Side-chain substitutions in a nanobody against phosphoribosylformylglycinamidine synthase

The starting design was a 124-residue nanobody, modelled against phosphoribosylformylglycinamidine synthase from Thermoproteaceae with its CDR2 along a target helix and its CDR3 beside a neighbouring strand. All structures and effects on binding described here are computed from a predictive model's assessment of the interface, and none was measured.

Target sequence: MKYAVYLNVTYKPSIRDPEGETISKDLLGRLGYSVEVRAGKCLVLVIDAQSPEEAASNALKIAKEARLGNPNVHVVEVLKVAPL

Starting nanobody: QVQLQESGGGLVQPGGSLRLSCAASGRTSSFLQSGWFRQAPGKGREFVASISSDGGFIDYTDSVKGRFTISRDNAKNTMYLQMNNLKPEDTATYYCARSTVLSLFPDESDFDHWGQGTQVTVSS

Co-folded model of the target and the binder:
Amino acid sequence: MKYAVYLNVTYKPSIRDPEGETISKDLLGRLGYSVEVRAGKCLVLVIDAQSPEEAASNALKIAKEARLGNPNVHVVEVLKVAPL
Amino acid sequence: QVQLQESGGGLVQPGGSLRLSCAASGRTSSFLQSGWFRQAPGKGREFVASISSDGGFIDYTDSVKGRFTISRDNAKNTMYLQMNNLKPEDTATYYCARSTVLSLFPDESDFDHWGQGTQVTVSS
Repeated sequence: MKYAVYLNVTYKPSIRDPEGETISKDLLGRLGYSVEVRAGKCLVLVIDAQSPEEAASNALKIAKEARLGNPNVHVVEVLKVAPL
Repeated sequence: QVQLQESGGGLVQPGGSLRLSCAASGRTSSFLQSGWFRQAPGKGREFVASISSDGGFIDYTDSVKGRFTISRDNAKNTMYLQMNNLKPEDTATYYCARSTVLSLFPDESDFDHWGQGTQVTVSS
């Protein structure tokens, strides 16, 4: 069965996020909002698996092998697994 | 709420082995990964190993790779850490933990349920 596994890649909270800062200051701040922003990328992996749990584990195995993200600066987490 | 209880710690000589157990009891909520962390006196708690709830994704900190093996027995609701070729620098309190977040690089802040810890001392 095919699953869409949503991997969210963001900077660790302790790491400066220039894209989020630019959005917060230069976009939202100019509109009068005081909102902190963290920017990231969502990678959707289409995986054949026998369960959502297996799909998530396999997606993380692929991400580790492909070196998706840097452990010193990124958080990479499974947000959602959806059947297709 | 889930309750986690570690066991299997003790005093061992360098080169020895220990097997830690983490038994879960009480009302269990969904969880996506379990892990072992350790804390030496005067230091922060550091990641040792993790295993996804299905057992399909396992990770280790570099200093224990090839020496430690994490595993789980879902029928017994128990997670294990087999520790071989123990070294003095492995001396610490070992904590088991569970998380509702499944991540590529498990971190202490991802885990929201913790055991009370078991002492491992490696000394001649």

Numbering runs sequentially along each chain and follows no antibody scheme. In CDR2, Ser52 and Asp54 hydrogen-bonded to target Ser57, the Gly56 backbone bonded to target Lys61, Phe57 lay along the helix, and Asp59 formed a salt bridge with target Lys64. In CDR3, Leu102 and Leu104 made main-chain hydrogen bonds with target Val78 and Val76, respectively. Binder Val101 and Ser103 rested against target Glu77, while Phe105 reached the target loop around Pro71.

Each variant was made from the best nanobody so far, called the parent, and compared with it.

1. Glycine 56 to serine in CDR2, with leucine 104 to isoleucine in CDR3, was computed to be strongly unfavorable. Gly56 had bonded to target Lys61 through its backbone, and Leu104 had nestled among target Leu60, Ala63, Lys64 and Val76. The variant could not be placed reliably, so its contacts are unknown. Serine may have restricted the CDR2 turn, or isoleucine, which branches closer to the backbone, may have fitted leucine's space poorly.

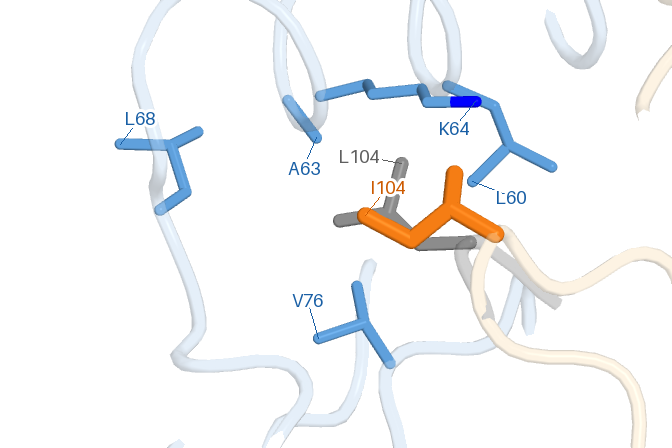
Leucine 104 to isoleucine, with the old side chain in gray, the new one in orange, and target Leu60, Ala63, Lys64 and Val76 in blue. The close-ups each come from a single predicted structure, whose polar contacts are dashed; a bond that most other predictions lack is treated as absent in the text.

2. Two CDR3 substitutions, leucine 102 to tyrosine and phenylalanine 105 to serine, were expected to reduce affinity greatly. Leu102 had touched target Leu60 and Val78, and Phe105 had covered target Gly69, Asn70 and Pro71. No dependable binding geometry emerged. Plausibly the tyrosine crowded one site while the small serine left the other uncovered.

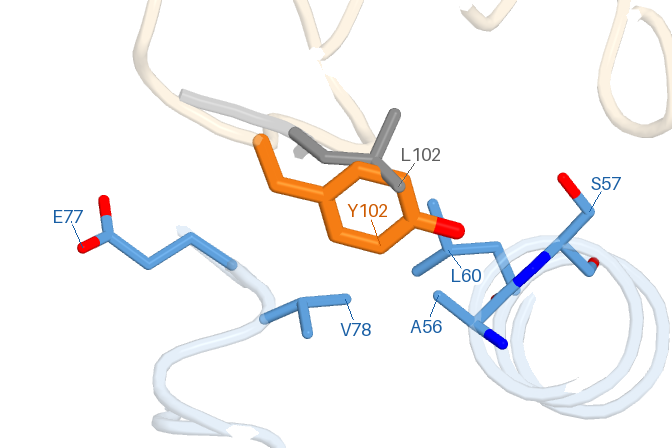
Leucine 102 to tyrosine, overlaid on the parent's pose near target Ala56, Leu60 and Val78.

3. Phenylalanine 105 to tyrosine and aspartate 107 to threonine, both in CDR3, left predicted affinity about the same, and the parent was kept. Tyr105 stayed on target Pro71 but exchanged target Gly69 and Asn70 for contact with Val76 and a hydrogen bond to the Leu68 backbone. Binder position 107 had no steady contact in either form. Elsewhere, Phe57 lost target Lys64 and Ser103 lost target Glu77, which may have offset the new bond.

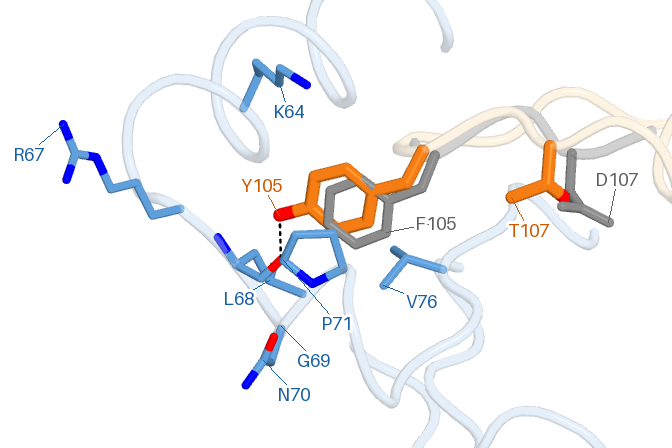
Phenylalanine 105 to tyrosine and aspartate 107 to threonine, with target Leu68, Gly69, Asn70, Pro71 and Val76.

4. Pairing phenylalanine 105 to tyrosine with phenylalanine 31 to isoleucine in CDR1 was computed to be roughly neutral, and neither substitution was retained. Position 31 had no lasting hold on the target before or after. Tyr105 again bonded to the target's Leu68 backbone, here touching its Lys64, Pro71 and Val76, and the same contacts of binder Phe57 and Ser103 disappeared. The repetition suggests that tyrosine rearranged the interface without a net gain.

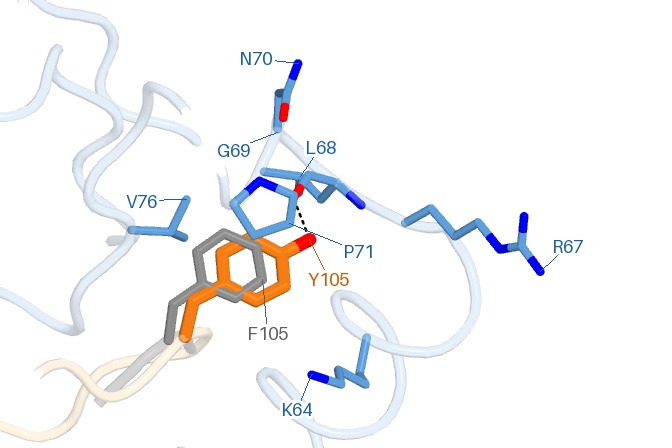
Phenylalanine 105 to tyrosine beside target Lys64, Leu68, Pro71 and Val76.

5. With phenylalanine 57 to glutamine in CDR2 and valine 101 to tyrosine in CDR3, expected affinity fell sharply. The Phe57 ring had spanned target Ser57, Leu60, Lys61 and Lys64, while Val101 had met target Glu77. The new complex was too uncertain to read. Lysines have long hydrocarbon stems that can support a ring, so glutamine may have been a poor replacement, although the bulk of Tyr101 could also have mattered.

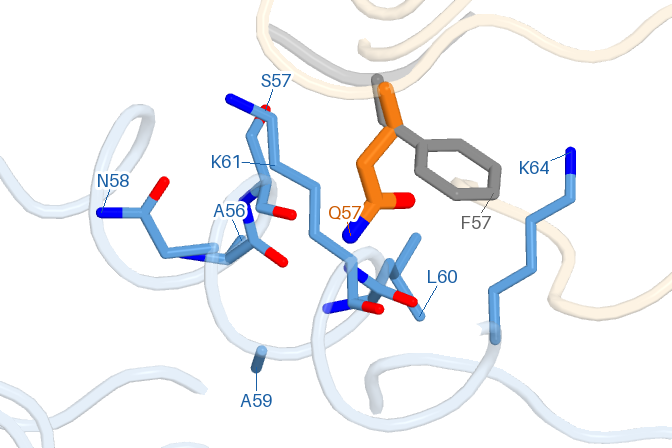
Phenylalanine 57 to glutamine, superimposed on the parent's pose with target Ser57, Leu60, Lys61 and Lys64.

6. Aspartate 54 to asparagine in CDR2 and leucine 102 to isoleucine in CDR3 were together computed to be highly unfavorable. In the parent, Asp54 bonded to target Ser57 and Leu102 sat against target Leu60 and Val78, but the variant had no trustworthy placement. Both substitutions roughly preserve size, which hints that charge at 54 or branching at 102 mattered.

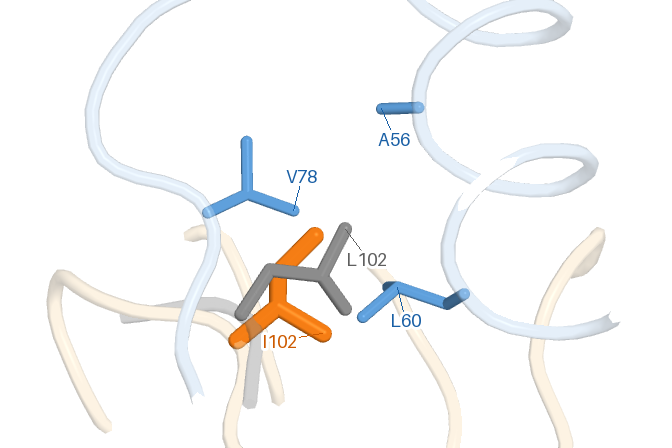
Leucine 102 to isoleucine next to target Ala56, Leu60 and Val78.

7. Changing leucine 104 to methionine and phenylalanine 105 to methionine in CDR3 was expected to reduce affinity. Met104 kept the main-chain bond to target Val76 and reached target Pro71, but lost target Leu60. Met105 held only target Pro71, giving up the adjacent Gly69 and Asn70. Although Leu102 gained contact with target Ala56, the flexible methionines apparently matched this surface less well than the original pair.

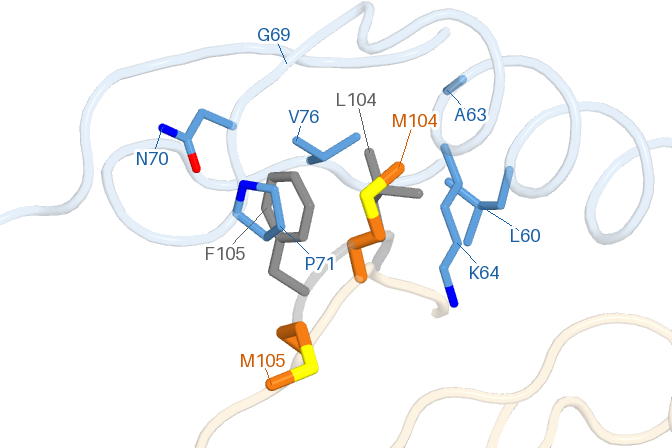
Leucine 104 to methionine and phenylalanine 105 to methionine among target Leu60, Ala63, Lys64, Pro71 and Val76.

8. In CDR2, glycine 56 to tyrosine plus phenylalanine 57 to asparagine brought a large drop in predicted affinity. Both original residues had engaged target Lys61, one through its backbone and the other as it lay along the helix. The model found no convincing arrangement for the variant. A ring at 56 seemingly could not stand in for the one removed from 57, and may itself have strained the turn.

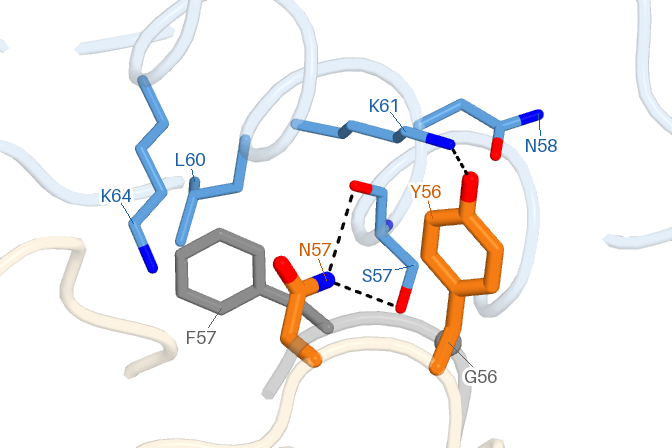
Glycine 56 to tyrosine and phenylalanine 57 to asparagine, with target Ser57, Leu60, Lys61 and Lys64.

9. Phenylalanine 57 to tryptophan in CDR2, combined with leucine 102 to glutamine in CDR3, was computed to be very unfavorable. Phe57 and Leu102 had converged on target Leu60 from their separate loops. With the variant's position unresolved, the cause is open: a polar amide may have suited that nonpolar patch badly, or tryptophan may have been too large.

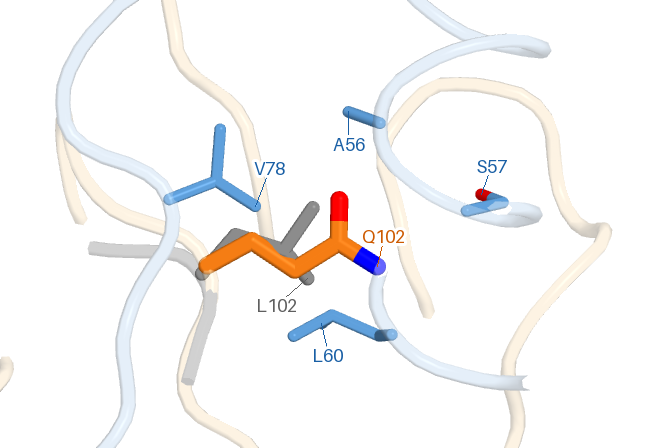
Leucine 102 to glutamine near target Ala56, Ser57, Leu60 and Val78.

10. Aspartate 54 to tyrosine in CDR2 and phenylalanine 105 to lysine in CDR3 were expected to reduce affinity severely. They replaced a hydrogen-bond partner of target Ser57 and the ring over target Pro71, and no new contacts could be assigned with confidence. Aromatic faces often stack well on proline, an interaction that lysine would probably not reproduce.

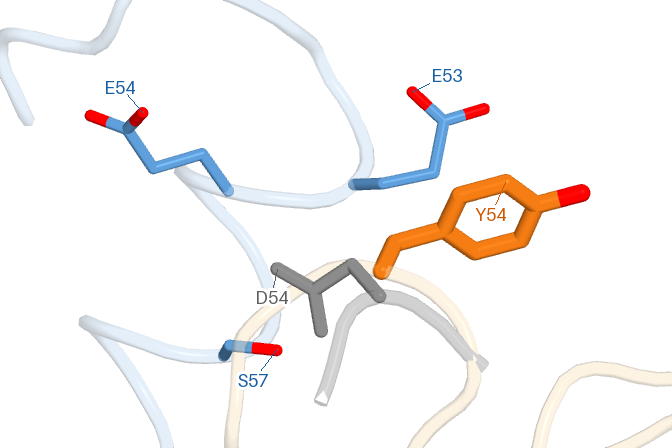
Aspartate 54 to tyrosine, laid onto the parent's pose beside target Glu53, Glu54 and Ser57.

11. For aspartate 54 to glycine with aspartate 59 to glutamine, both in CDR2, the computed effect was strongly unfavorable. The aspartates had supplied a hydrogen bond to target Ser57 and a salt bridge to target Lys64. How the variant would sit was unclear, but glycine has no side chain and glutamine no charge, so the loop probably lost polar anchoring to the helix.

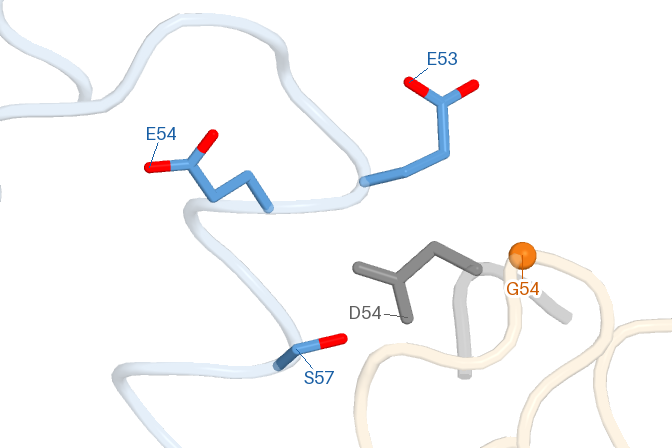
Aspartate 54 to glycine, with target Glu53, Glu54 and Ser57.

12. Valine 101 to threonine and serine 103 to arginine, both in CDR3, were expected to enhance affinity, and this variant became the parent. Thr101 leaned on target Glu77 as valine had. Arg103 kept serine's contact with that glutamate, added a salt bridge to it and reached target Val75. The new charge pair is the likeliest explanation, though the two substitutions were never separated.

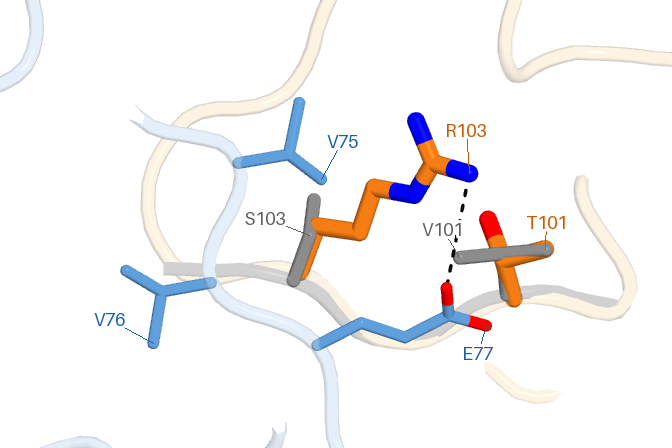
Serine 103 to arginine and valine 101 to threonine alongside target Val75, Val76 and Glu77.

13. On the new parent, phenylalanine 57 to aspartate in CDR2 and arginine 103 to glutamate in CDR3 were computed to be heavily unfavorable. The ring on the target helix and the positive partner of target Glu77 were both removed, and no reliable complex was predicted. Glu103 would probably repel that glutamate, while Asp57 would offer little nonpolar surface to target Leu60.

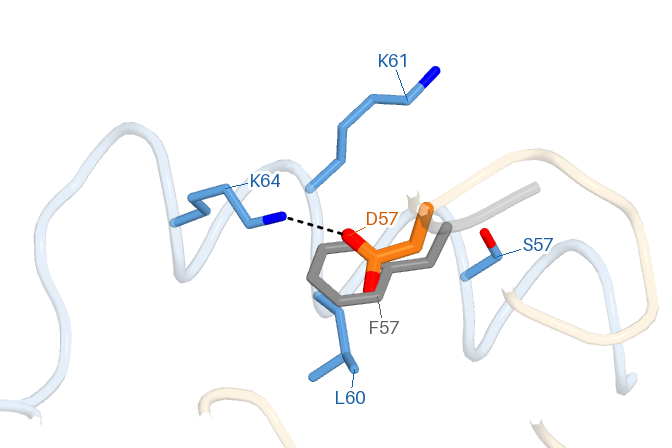
Phenylalanine 57 to aspartate beside target Ser57, Leu60, Lys61 and Lys64.

14. Aspartate 54 to lysine and glycine 56 to valine, both in CDR2, greatly reduced expected affinity. The parent's hydrogen bonds to target Ser57 and Lys61 involved these positions, but the variant's placement was too doubtful for comparison. Lysine might seem suited to nearby target Glu53 and Glu54. Any such attraction was perhaps outweighed by losing aspartate's bond or by forcing valine into the turn.

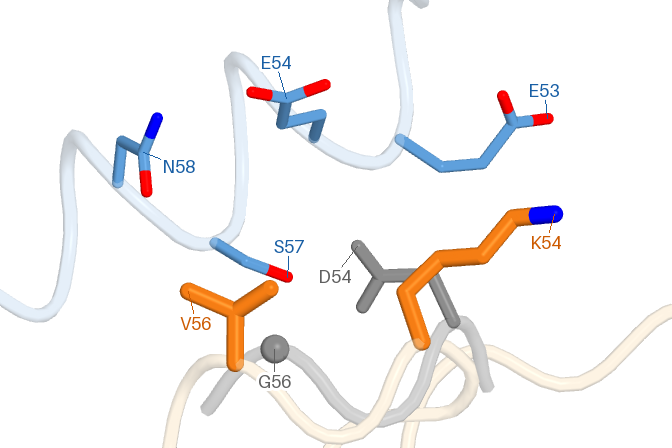
Aspartate 54 to lysine and glycine 56 to valine near target Glu53, Glu54, Ser57 and Asn58.

15. Another CDR2 pair, aspartate 54 to tyrosine and isoleucine 58 to phenylalanine, was computed to be far less favorable than the parent. Tyr54 lay against target Glu53 and Glu54 but lacked aspartate's hydrogen bond to target Ser57. Binder position 58 only grazed target Lys64 in either form. The missing bond is a plausible cause, although Phe58 could have disturbed the loop itself.

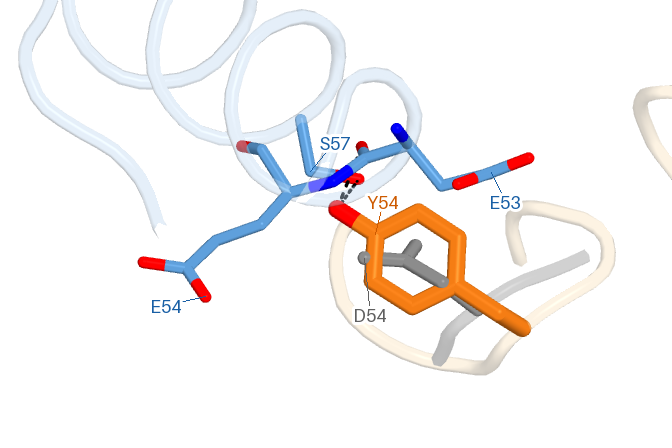
Aspartate 54 to tyrosine next to target Glu53, Glu54 and Ser57.

16. Serine 52 to glycine in CDR2, with phenylalanine 105 to glutamate in CDR3, was expected to reduce affinity by a wide margin. Ser52 had bonded to target Ser57, and Phe105 had covered the target loop at Pro71. The variant settled into no clear binding mode. Losing the hydroxyl, exchanging the ring for a charge, or both may have been responsible.

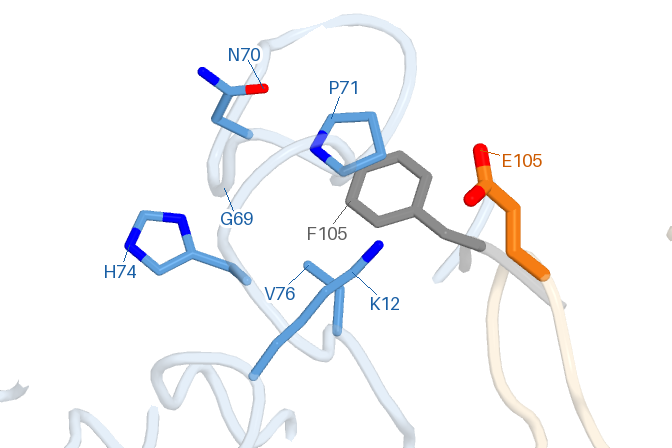
Phenylalanine 105 to glutamate, with target Gly69, Asn70, Pro71 and Val76.

17. Phenylalanine 57 to tyrosine in CDR2 and aspartate 110 to threonine in CDR3 were computed to be favorable, and both were carried forward. Tyr57 touched target Ser57, Leu60, Lys61 and Lys64 just as phenylalanine had, and position 110 made no steady contact before or after. The contacts therefore do not explain the gain, and neither substitution can be credited alone.

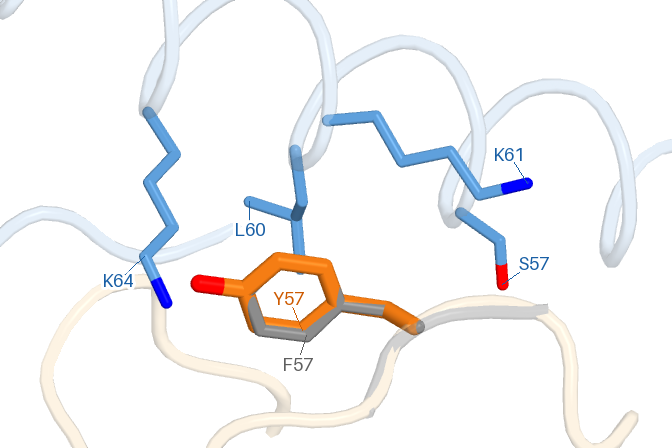
Phenylalanine 57 to tyrosine alongside target Ser57, Leu60, Lys61 and Lys64.

18. Serine 53 to arginine in CDR2, with proline 106 to alanine in CDR3, made little difference to expected affinity, so the parent stayed. Arg53 formed a salt bridge with target Glu53, where serine had made no stable contact. Neither residue at binder position 106 consistently met the target. The bridge may have been worth little, or losing proline's rigidity may have cancelled its benefit.

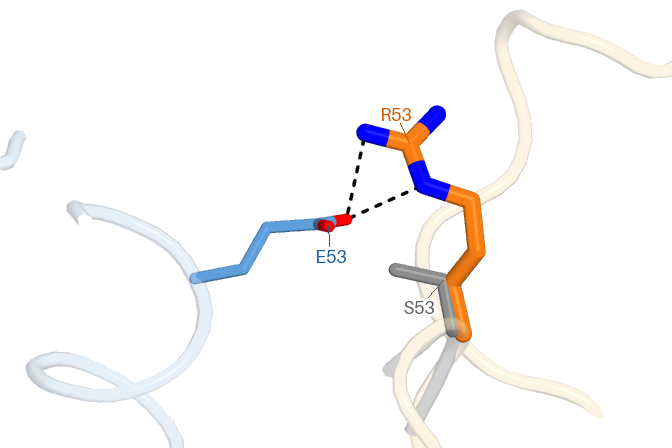
Serine 53 to arginine beside target Glu53.

The best design overall was variant 17, carrying phenylalanine 57 to tyrosine, valine 101 to threonine, serine 103 to arginine and aspartate 110 to threonine. Its interface was confidently modelled and computed to be far more favorable than the starting one.

Final nanobody: QVQLQESGGGLVQPGGSLRLSCAASGRTSSFLQSGWFRQAPGKGREFVASISSDGGYIDYTDSVKGRFTISRDNAKNTMYLQMNNLKPEDTATYYCARSTTLRLFPDESTFDHWGQGTQVTVSS

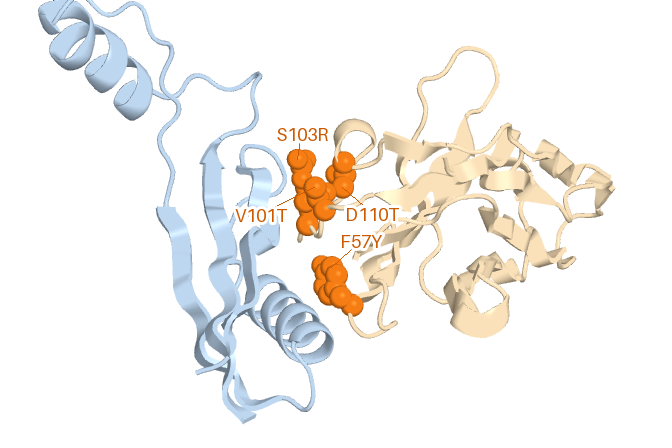
The whole final complex, with the target in pale blue, the nanobody in pale orange and the side chains that differ from the start as orange spheres.

Against this target, the predictions favored a CDR3 that pairs its backbone with target Val76 and Val78 while placing leucines at 102 and 104 against target Leu60. Between those leucines, they favored arginine at 103 facing target Glu77, accompanied by threonine at 101. An aromatic ring at 105 suited the target's Pro71 loop, with phenylalanine and tyrosine faring about equally.

Along the helix, the favored binder had tyrosine or phenylalanine at 57, glycine at 56, the short polar Ser52 and Asp54 for target Ser57, and Asp59 for target Lys64. The predictions argued against replacing either ring with a nonaromatic residue, reshaping the leucines, enlarging Gly56 or giving up Asp54. Because substitutions always came in pairs, these preferences for individual positions remain inferences.